The target was a DUF7684 family protein from Rhodobacterales, or possibly one domain of it: MTKFKCLILIEREVGGDYRNEVSKTLVKAGCLYSLAWGTDCSAWDDSVDWAFLELYDFGDYPEDKFVMTTWHDEETLEETIEFAKHCTEYSDVTLDDIIVLDFAGQERGELIEQLYSAT

The starting binder was a nanobody: QVQLVESGGGLVQAGGSLRLSCAASGSISNIRPEGWYRQAPGKQRELVATIFRHGTTYYADSVKGRFTISRDNAKNTVYLQMNSLKPEDTAVYYCRHLIQDRGYPYDYWGQGTQVTVSS

A model of the two together, with the target as the first chain:
């Protein structure tokens, strides 16, 4: 997968070091748009920003490799999924592929897929 | 379009303090990381400090504990408070703003301000 967006859902704490390693992995794998929702989601936004800048040694980067980031701390899960479906602009390109990282306290993969697949 | 104007540089004795300011003008939206870089004669430009949208900060090891980056969103201004200055801090200091707008990055640099620390 050479370009994709990542929806990061956070309802349980993960350690800061783990968050940073996940963010580096996402950026290296081709994430061009990260959306964070849930507990401390703005820290995930910063972590993805950091990973992007660190990948290019805080210097110049190719314009088609920058990473858009948003966080959604005042929205429901459903509202955030709607944003991920319809509002994730990236240059003149549509990012069709999505990966979901779900740090939930309980299994909800089917609910997330239903919400994403709805009209 | 954004223009960045640095100020606050000058000549100071070792052990002294200076505060650099970077005022941004023009239309600004979705400010990403803001940072200070420096370049001494004959050296490559290096990162000094960065402040991210959520307020996470980073400092180069050589300045930790002596420099503080901060931001005043009402004035669209980023500051670098430099305490306990050493001759090796002598350099031209540049501010950088990375902005994301509608799927595009915009990367702005200031013109630079000279800091000279005498022994």
């Amino acid at each position: 997968m050479t370009k994709f967006k990542c929806l990061i859902l956070i309802e349980r704490e993960v350690g800061g070091d783990y968050r940073n390693e996940v963010s580096k992995t996402l950026v290296k794998a081709g994430c061009l748009y990260s959306l964070a929702w849930g507990t401390d989601c703005s820290a995930w936004d910063d972590s993805v920003d950091w990973a992007f800048l660190e990948l290019y040694d805080f210097g110049d980067y190719p314009e088609d490799k920058f990473v858009m980031t948003t966080w959604h701390d005042e929205e429901t899960l459903e509202e955030t999924i709607e944003f991920a479906k319809h509002c994730t602009e990236y240059s003149d390109v549509t990012l069709d592929d999505i990966i979901v990282l779900d740090f939930a306290g309980q299994e909800r993969g089917e609910l997330i897929e239903q919400l994403y697949s709805a009209t | 379009q954004v223009q960045l104007v640095e100020s606050g540089g000058g000549l100071v004795q070792a052990g002294g303090s200076l505060r650099l300011s970077c005022a941004a003008s023009g239309s600004i939206s979705n400010i990403r990381p803001e940072g200070w870089y420096r370049q001494a004669p004959g050296k490559q430009r290096e990162l000094v400090a960065t402040i991210f949208r959520h307020g996470t900060t980073y400092y180069a090891d050589s300045v930790k504990g002596r420099f503080t980056i901060s931001r005043d969103n009402a004035k669209n201004t980023v500051y670098l408070q430099m305490n306990s200055l050493k001759p090796e801090d002598t350099a031209v200091y540049y501010c950088r703003h990375l902005i994301q707008d509608r799927g595009y990055p915009y990367d702005y640099w200031g013109q630079g301000t000279q800091v000279t620390v005498s022994s």

The site on the target combined a helical face, where acidic D45, D46 and D49 lay beside hydrophobic W50 and L53, with a strand from M68 to W71 and loops bearing F58, Y61, F66 and S91. Residues are numbered sequentially along each chain, not by an antibody scheme. All structures and binding effects were predicted by computer, and none was measured. Each mutant was made from, and compared with, the best design so far, called the parent.

The first mutant changed Y to R at position 58, in CDR2, where the tyrosine packed against target W50. Predicted binding was essentially unchanged, and the parent was kept. Arginine also lay against W50, suggesting that its long chain could stand in for the ring.

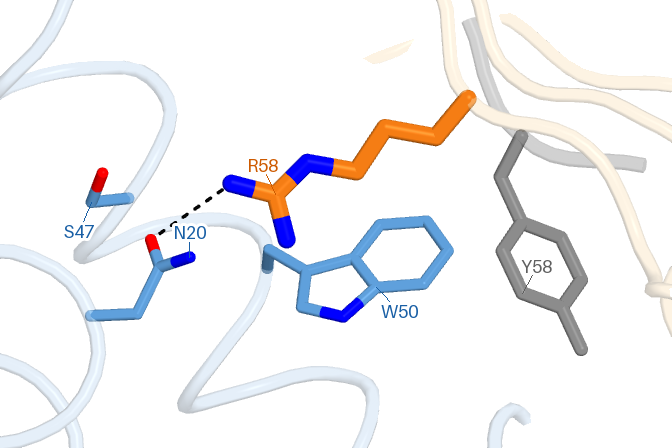
Y to R at position 58, with the old side chain gray, the new one orange, and target N20, S47 and W50 blue. These views use one predicted model apiece and draw its polar contacts as dashes; some don't hold up in repeat predictions, and the text doesn't count them.

The replacement of R with G at position 102 removed a CDR3 side chain that only grazed target E89. It was predicted to improve binding, and this mutant became the parent. Glycine was just as peripheral, but binder R32 gained contact with target T69, and binder G55 a backbone hydrogen bond to target D46. A more flexible loop may have let the binder settle differently.

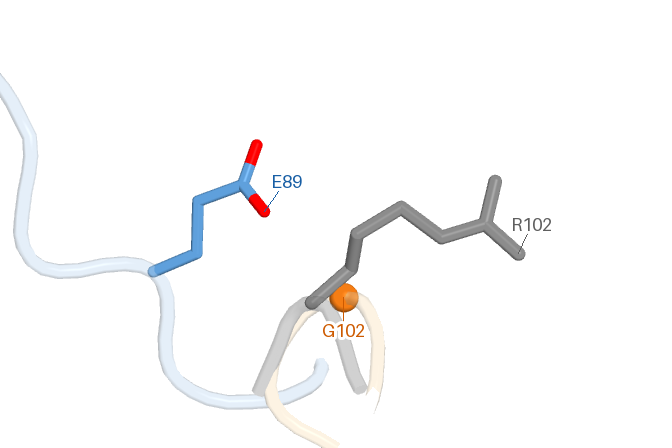
R to G at position 102, beside target E89.

Two replacements were then combined, F to H at position 52 and R to L at position 96. In CDR2, F52 lay against target D46, D49, W50 and L53, while R96 in CDR3 hydrogen-bonded to the target backbone at F58 and G59. The pair was predicted to impair binding severely and was dropped. No reliable binding pose emerged, and the loss could not be assigned to either replacement.

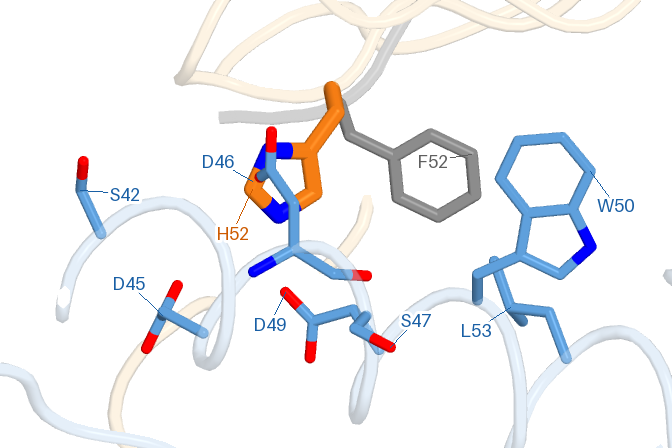
F to H at position 52, overlaid on the parent's pose, with target residues including D46, D49, W50 and L53.

Another mutant changed D to S at position 101, a CDR3 residue with no lasting target contact. Binding was predicted to improve greatly, making this the new parent. Serine made no steady contact either, and the small shifts elsewhere did not explain the gain. Removing a negative charge may have eased repulsion from the acidic target, or the loop may have adopted a better shape.

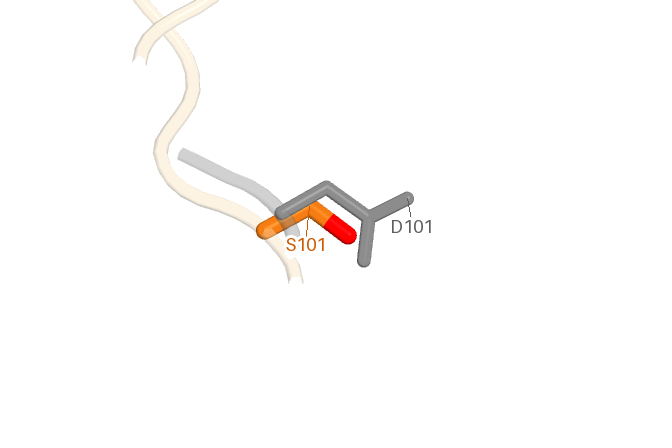
D to S at position 101, with no target residue near enough to show.

In CDR1, R32 formed a salt bridge with target D49, hydrogen-bonded to the V67 backbone and touched F66 and T69. Changing R to L at position 32 was predicted to impair binding, so arginine stayed. Leucine still packed against D49 and F66 but could form neither polar bond, a likely reason for the loss.

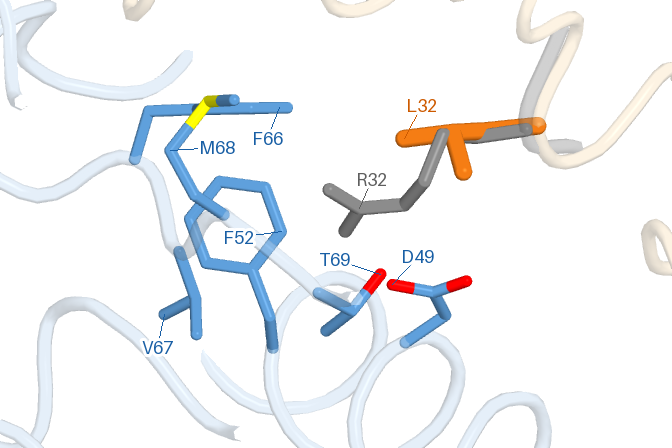
R to L at position 32, near target D49, F66, V67 and T69.

Also in CDR1, I to V at position 28 shortened a side chain that had no steady contact with the target. The prediction showed no appreciable effect on binding, and the parent stood. Valine likewise stayed clear of the interface.

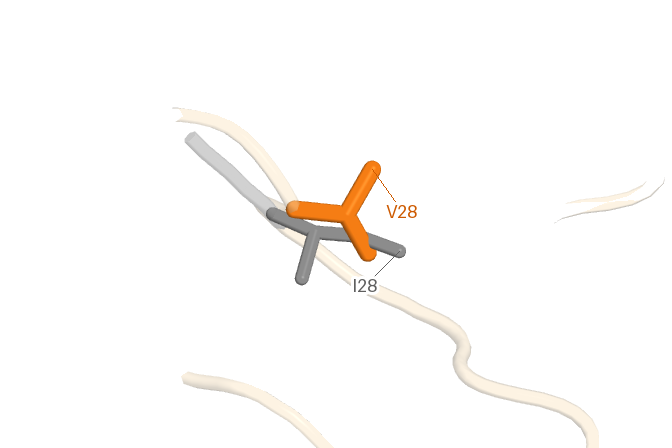
I to V at position 28, with no target residue in range.

The replacement of F with I at position 52 exchanged the ring lying across target D46, D49, W50 and L53 for a branched side chain. It was predicted to impair binding sharply and was discarded. Isoleucine reached only D46 and W50. Hydrophobicity alone was apparently insufficient without the breadth of the flat ring.

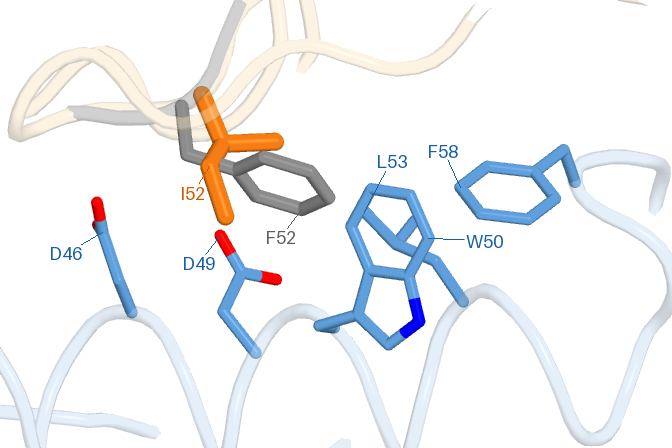
F to I at position 52, facing target D46, D49, W50 and L53.

In CDR3, L98 nestled against target Y61 and F66. With L changed to W at position 98, binding was predicted to be greatly impaired, and leucine was retained. Tryptophan touched target L53 instead, while binder H54 lost its contacts with target D45 and W71. The large ring probably did not fit and displaced the binder.

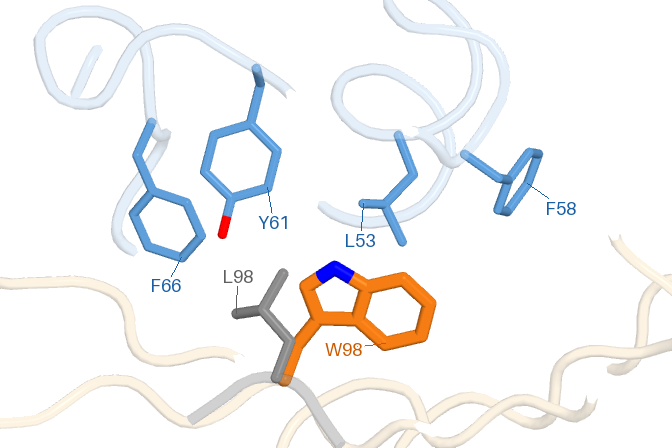
L to W at position 98, among target L53, F58, Y61 and F66.

Next came Q to F at position 100, where the CDR3 glutamine packed against target F66 and M68 and hydrogen-bonded to the T69 backbone. This was predicted to impair binding heavily, leaving the parent in place. Phenylalanine kept the packing and added target Y90, but lost the hydrogen bond. Extra hydrophobic contact seemingly could not replace a polar partner for the strand.

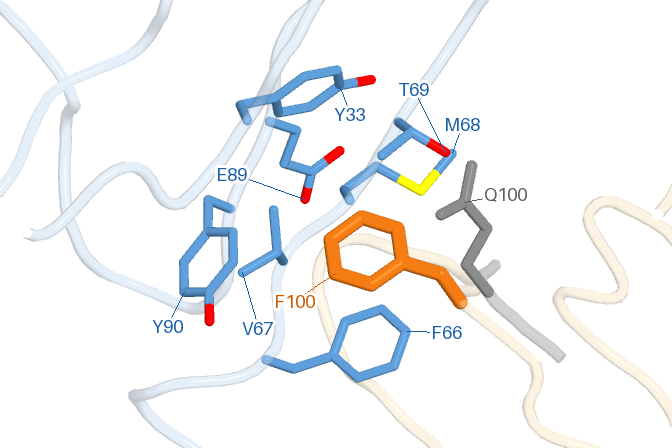
Q to F at position 100, near target F66, M68, T69 and Y90.

Changing F to Y at position 52 added one hydroxyl to the ring that covered target D46, D49, W50 and L53. The mutant was predicted to impair binding drastically and was set aside. No dependable pose was found. This patch perhaps offered neither room nor a bonding partner for the hydroxyl.

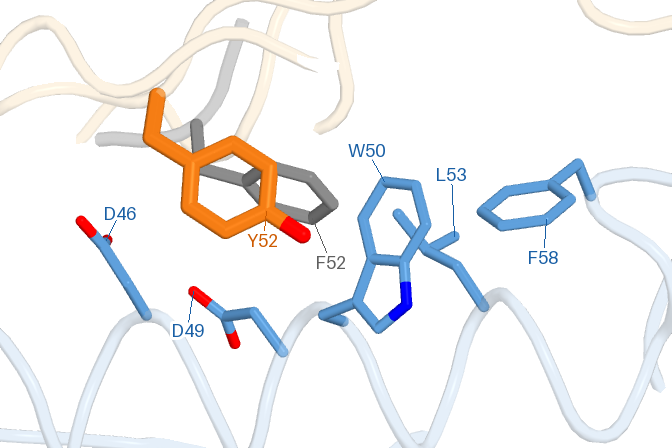
F to Y at position 52, facing target D46, D49, W50 and L53.

G103 in CDR3 shared a backbone-to-backbone hydrogen bond with target S91. The replacement of G with A at position 103 left predicted binding about level and was not carried forward. Alanine preserved the bond and touched target E89 and Y90, so a methyl group appeared to fit without adding much.

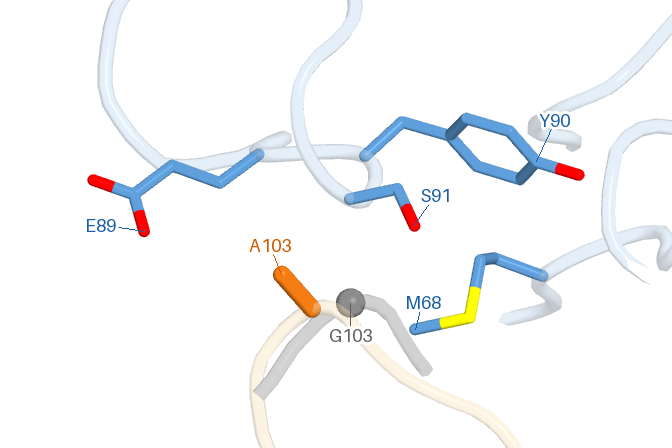
G to A at position 103, beside target E89, Y90 and S91.

The neighboring replacement, Y to G at position 104, removed a ring that rested on target S91. Binding was predicted to be severely impaired, and tyrosine was kept. The complex could not be modelled with confidence. One contact hardly explained so large an effect, and the tyrosine may also have supported the shape of CDR3.

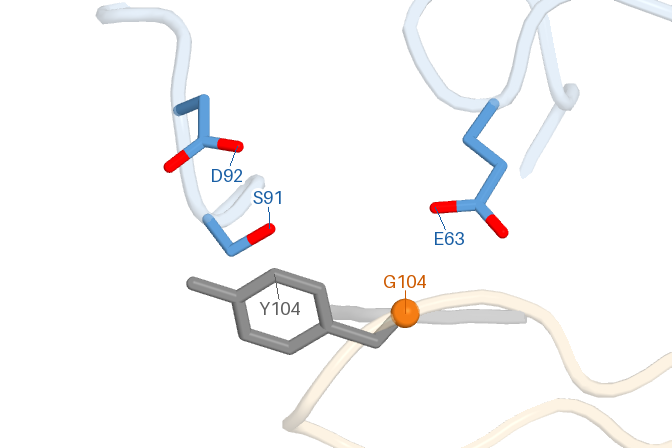
Y to G at position 104, near target E63, S91 and D92.

A further mutant changed L to I at position 98, where leucine contacted target Y61 and F66. It was predicted neither to improve nor to impair binding noticeably, and the parent remained. Isoleucine kept both contacts. Set beside tryptophan, this suggested that size mattered more here than branching.

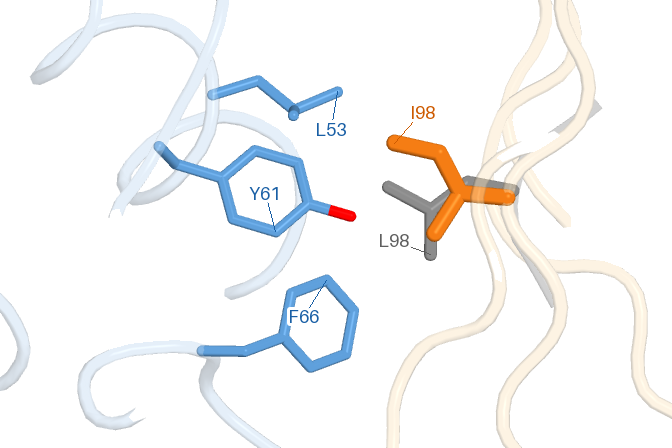
L to I at position 98, near target L53, Y61 and F66.

R to L at position 32 was then paired with R to E at position 96. The first arginine bonded to target D49 and V67, and the second to the backbone of F58 and G59. Together the replacements were predicted to impair binding, and neither was kept. Leucine touched only target F66, and glutamate made no steady contact. Because leucine alone had been unfavorable, the cost of losing R96 remained uncertain.

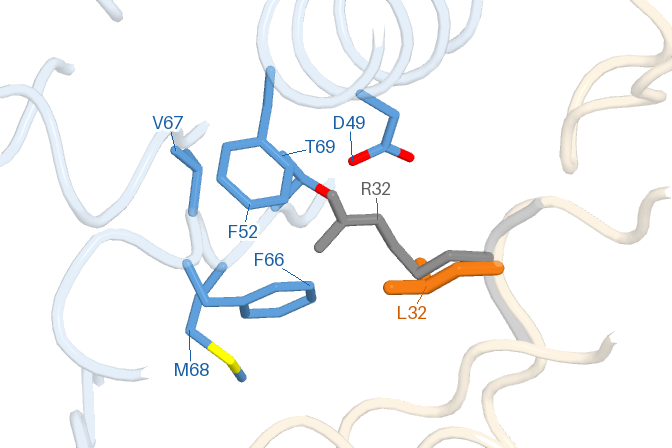
R to L at position 32 in the double mutant, near target D49, F66, V67 and T69.

Changing D to E at position 107 lengthened a CDR3 side chain that just brushed target Y61. A large impairment of binding was predicted, so aspartate stayed. Glutamate had no lasting target contact, and the contacts left the result unexplained.

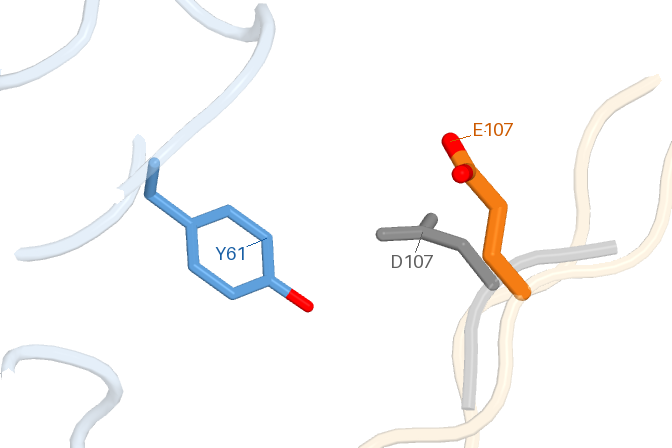
D to E at position 107, beside target Y61.

In CDR2, R53 formed a salt bridge with target D45, hydrogen-bonded to D46 and T69, and packed against W71. Changing R to T at position 53 made little difference to predicted binding and was not adopted. Threonine kept the backbone bond to D46 and the contact with W71. The salt bridge disappeared, as did that between binder R32 and target D49, suggesting that such charge pairs were not always essential.

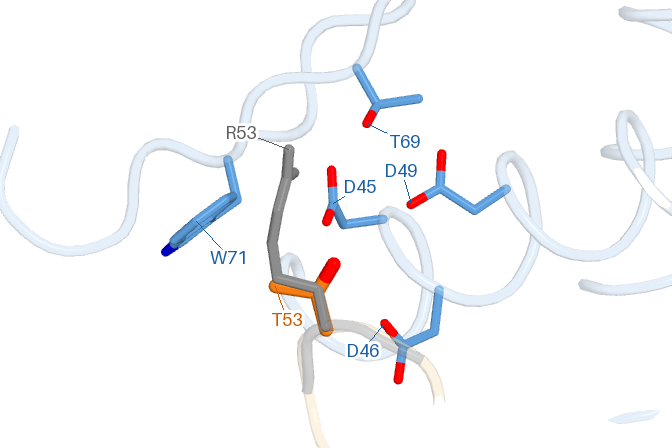
R to T at position 53, near target D45, D46, T69 and W71.

Another double mutant combined E to M at position 34, in CDR1, with P to L at position 105, in CDR3. E34 had no steady target contact, whereas P105 touched target Y61, E63 and F66. The combination was predicted to improve binding and became the parent. Methionine stayed off the target, and leucine packed against the target's F52 and F66. Better hydrophobic packing or the loss of another negative charge could have helped, but neither replacement was tested alone.

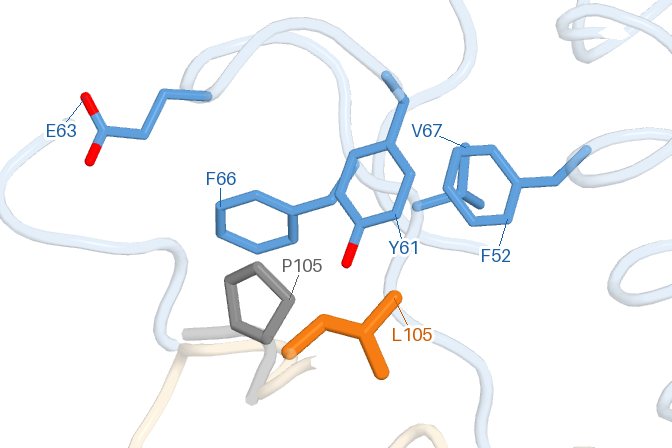
P to L at position 105, near target F52, Y61, E63 and F66.

The replacement of T with V at position 50 altered a CDR2 residue in only glancing contact with target L53 and F58. Predicted binding held steady, and threonine was retained. Valine packed against F58, apparently to little advantage.

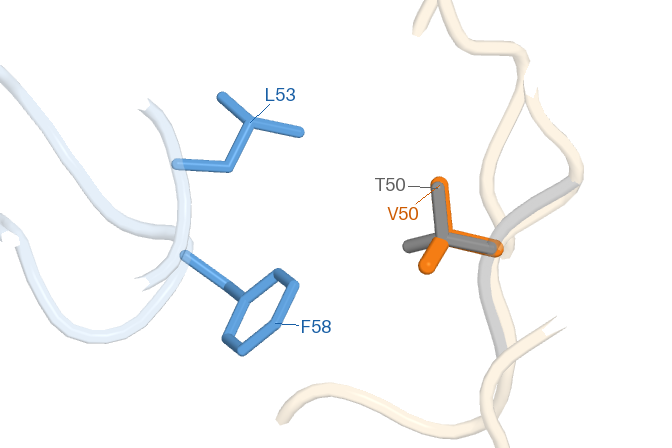
T to V at position 50, beside target L53 and F58.

F to Y at position 52 was also combined with G to T at position 103. The phenylalanine covered target D46, D49, W50 and L53, and the glycine bonded to the S91 backbone. This mutant was predicted to impair binding greatly and was dropped. No credible pose emerged, as with tyrosine alone, so the effect of threonine could not be judged.

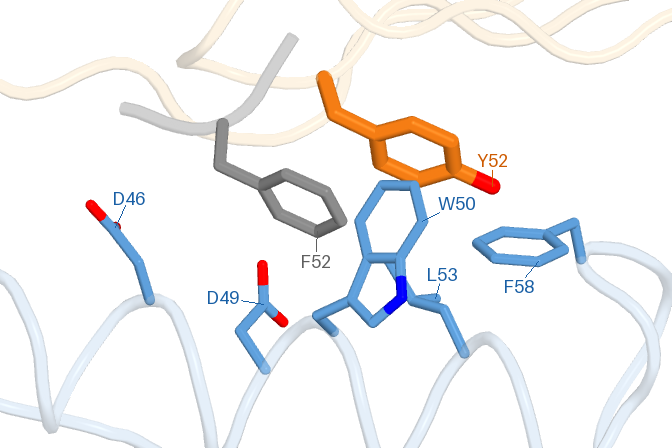
F to Y at position 52 in the double mutant, facing target D46, D49, W50 and L53.

The best design carried E to M at position 34, D to S at position 101, R to G at position 102 and P to L at position 105. It was predicted to bind far better than the starting nanobody, through a confidently modelled interface. Its sequence was: QVQLVESGGGLVQAGGSLRLSCAASGSISNIRPMGWYRQAPGKQRELVATIFRHGTTYYADSVKGRFTISRDNAKNTVYLQMNSLKPEDTAVYYCRHLIQSGGYLYDYWGQGTQVTVSS

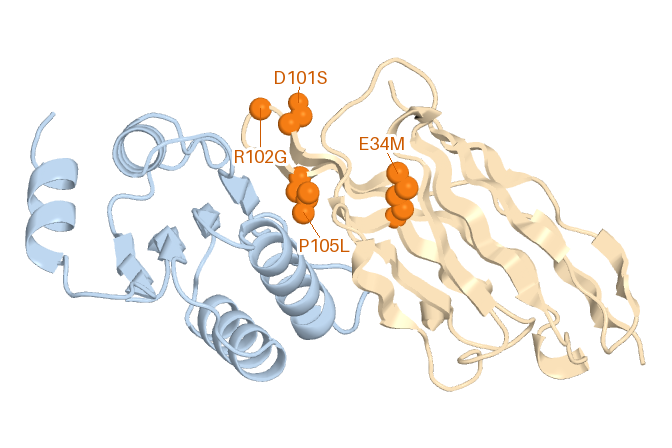
The final complex, with the target pale blue, the binder pale orange and the replaced side chains as orange spheres.

Against this target, the predictions favored phenylalanine at binder position 52, spread across the helix around target W50 and L53, and a medium aliphatic side chain at position 98, against target Y61. They preferred arginine at 32 and glutamine at 100, which could bond to target D49 and the backbone at V67 and T69, along with tyrosine at 104 and aspartate at 107. Serine at 101 and glycine at 102 were favored despite making little or no contact, as were methionine at 34 and leucine at 105 as a pair. Positions 28, 50, 53, 58 and 103 tolerated the single replacements tried. The changes to avoid, by these predictions, were reshaping the ring at 52, putting large aromatics at 98 or 100, making 32 hydrophobic, removing the ring at 104 and lengthening the acid at 107.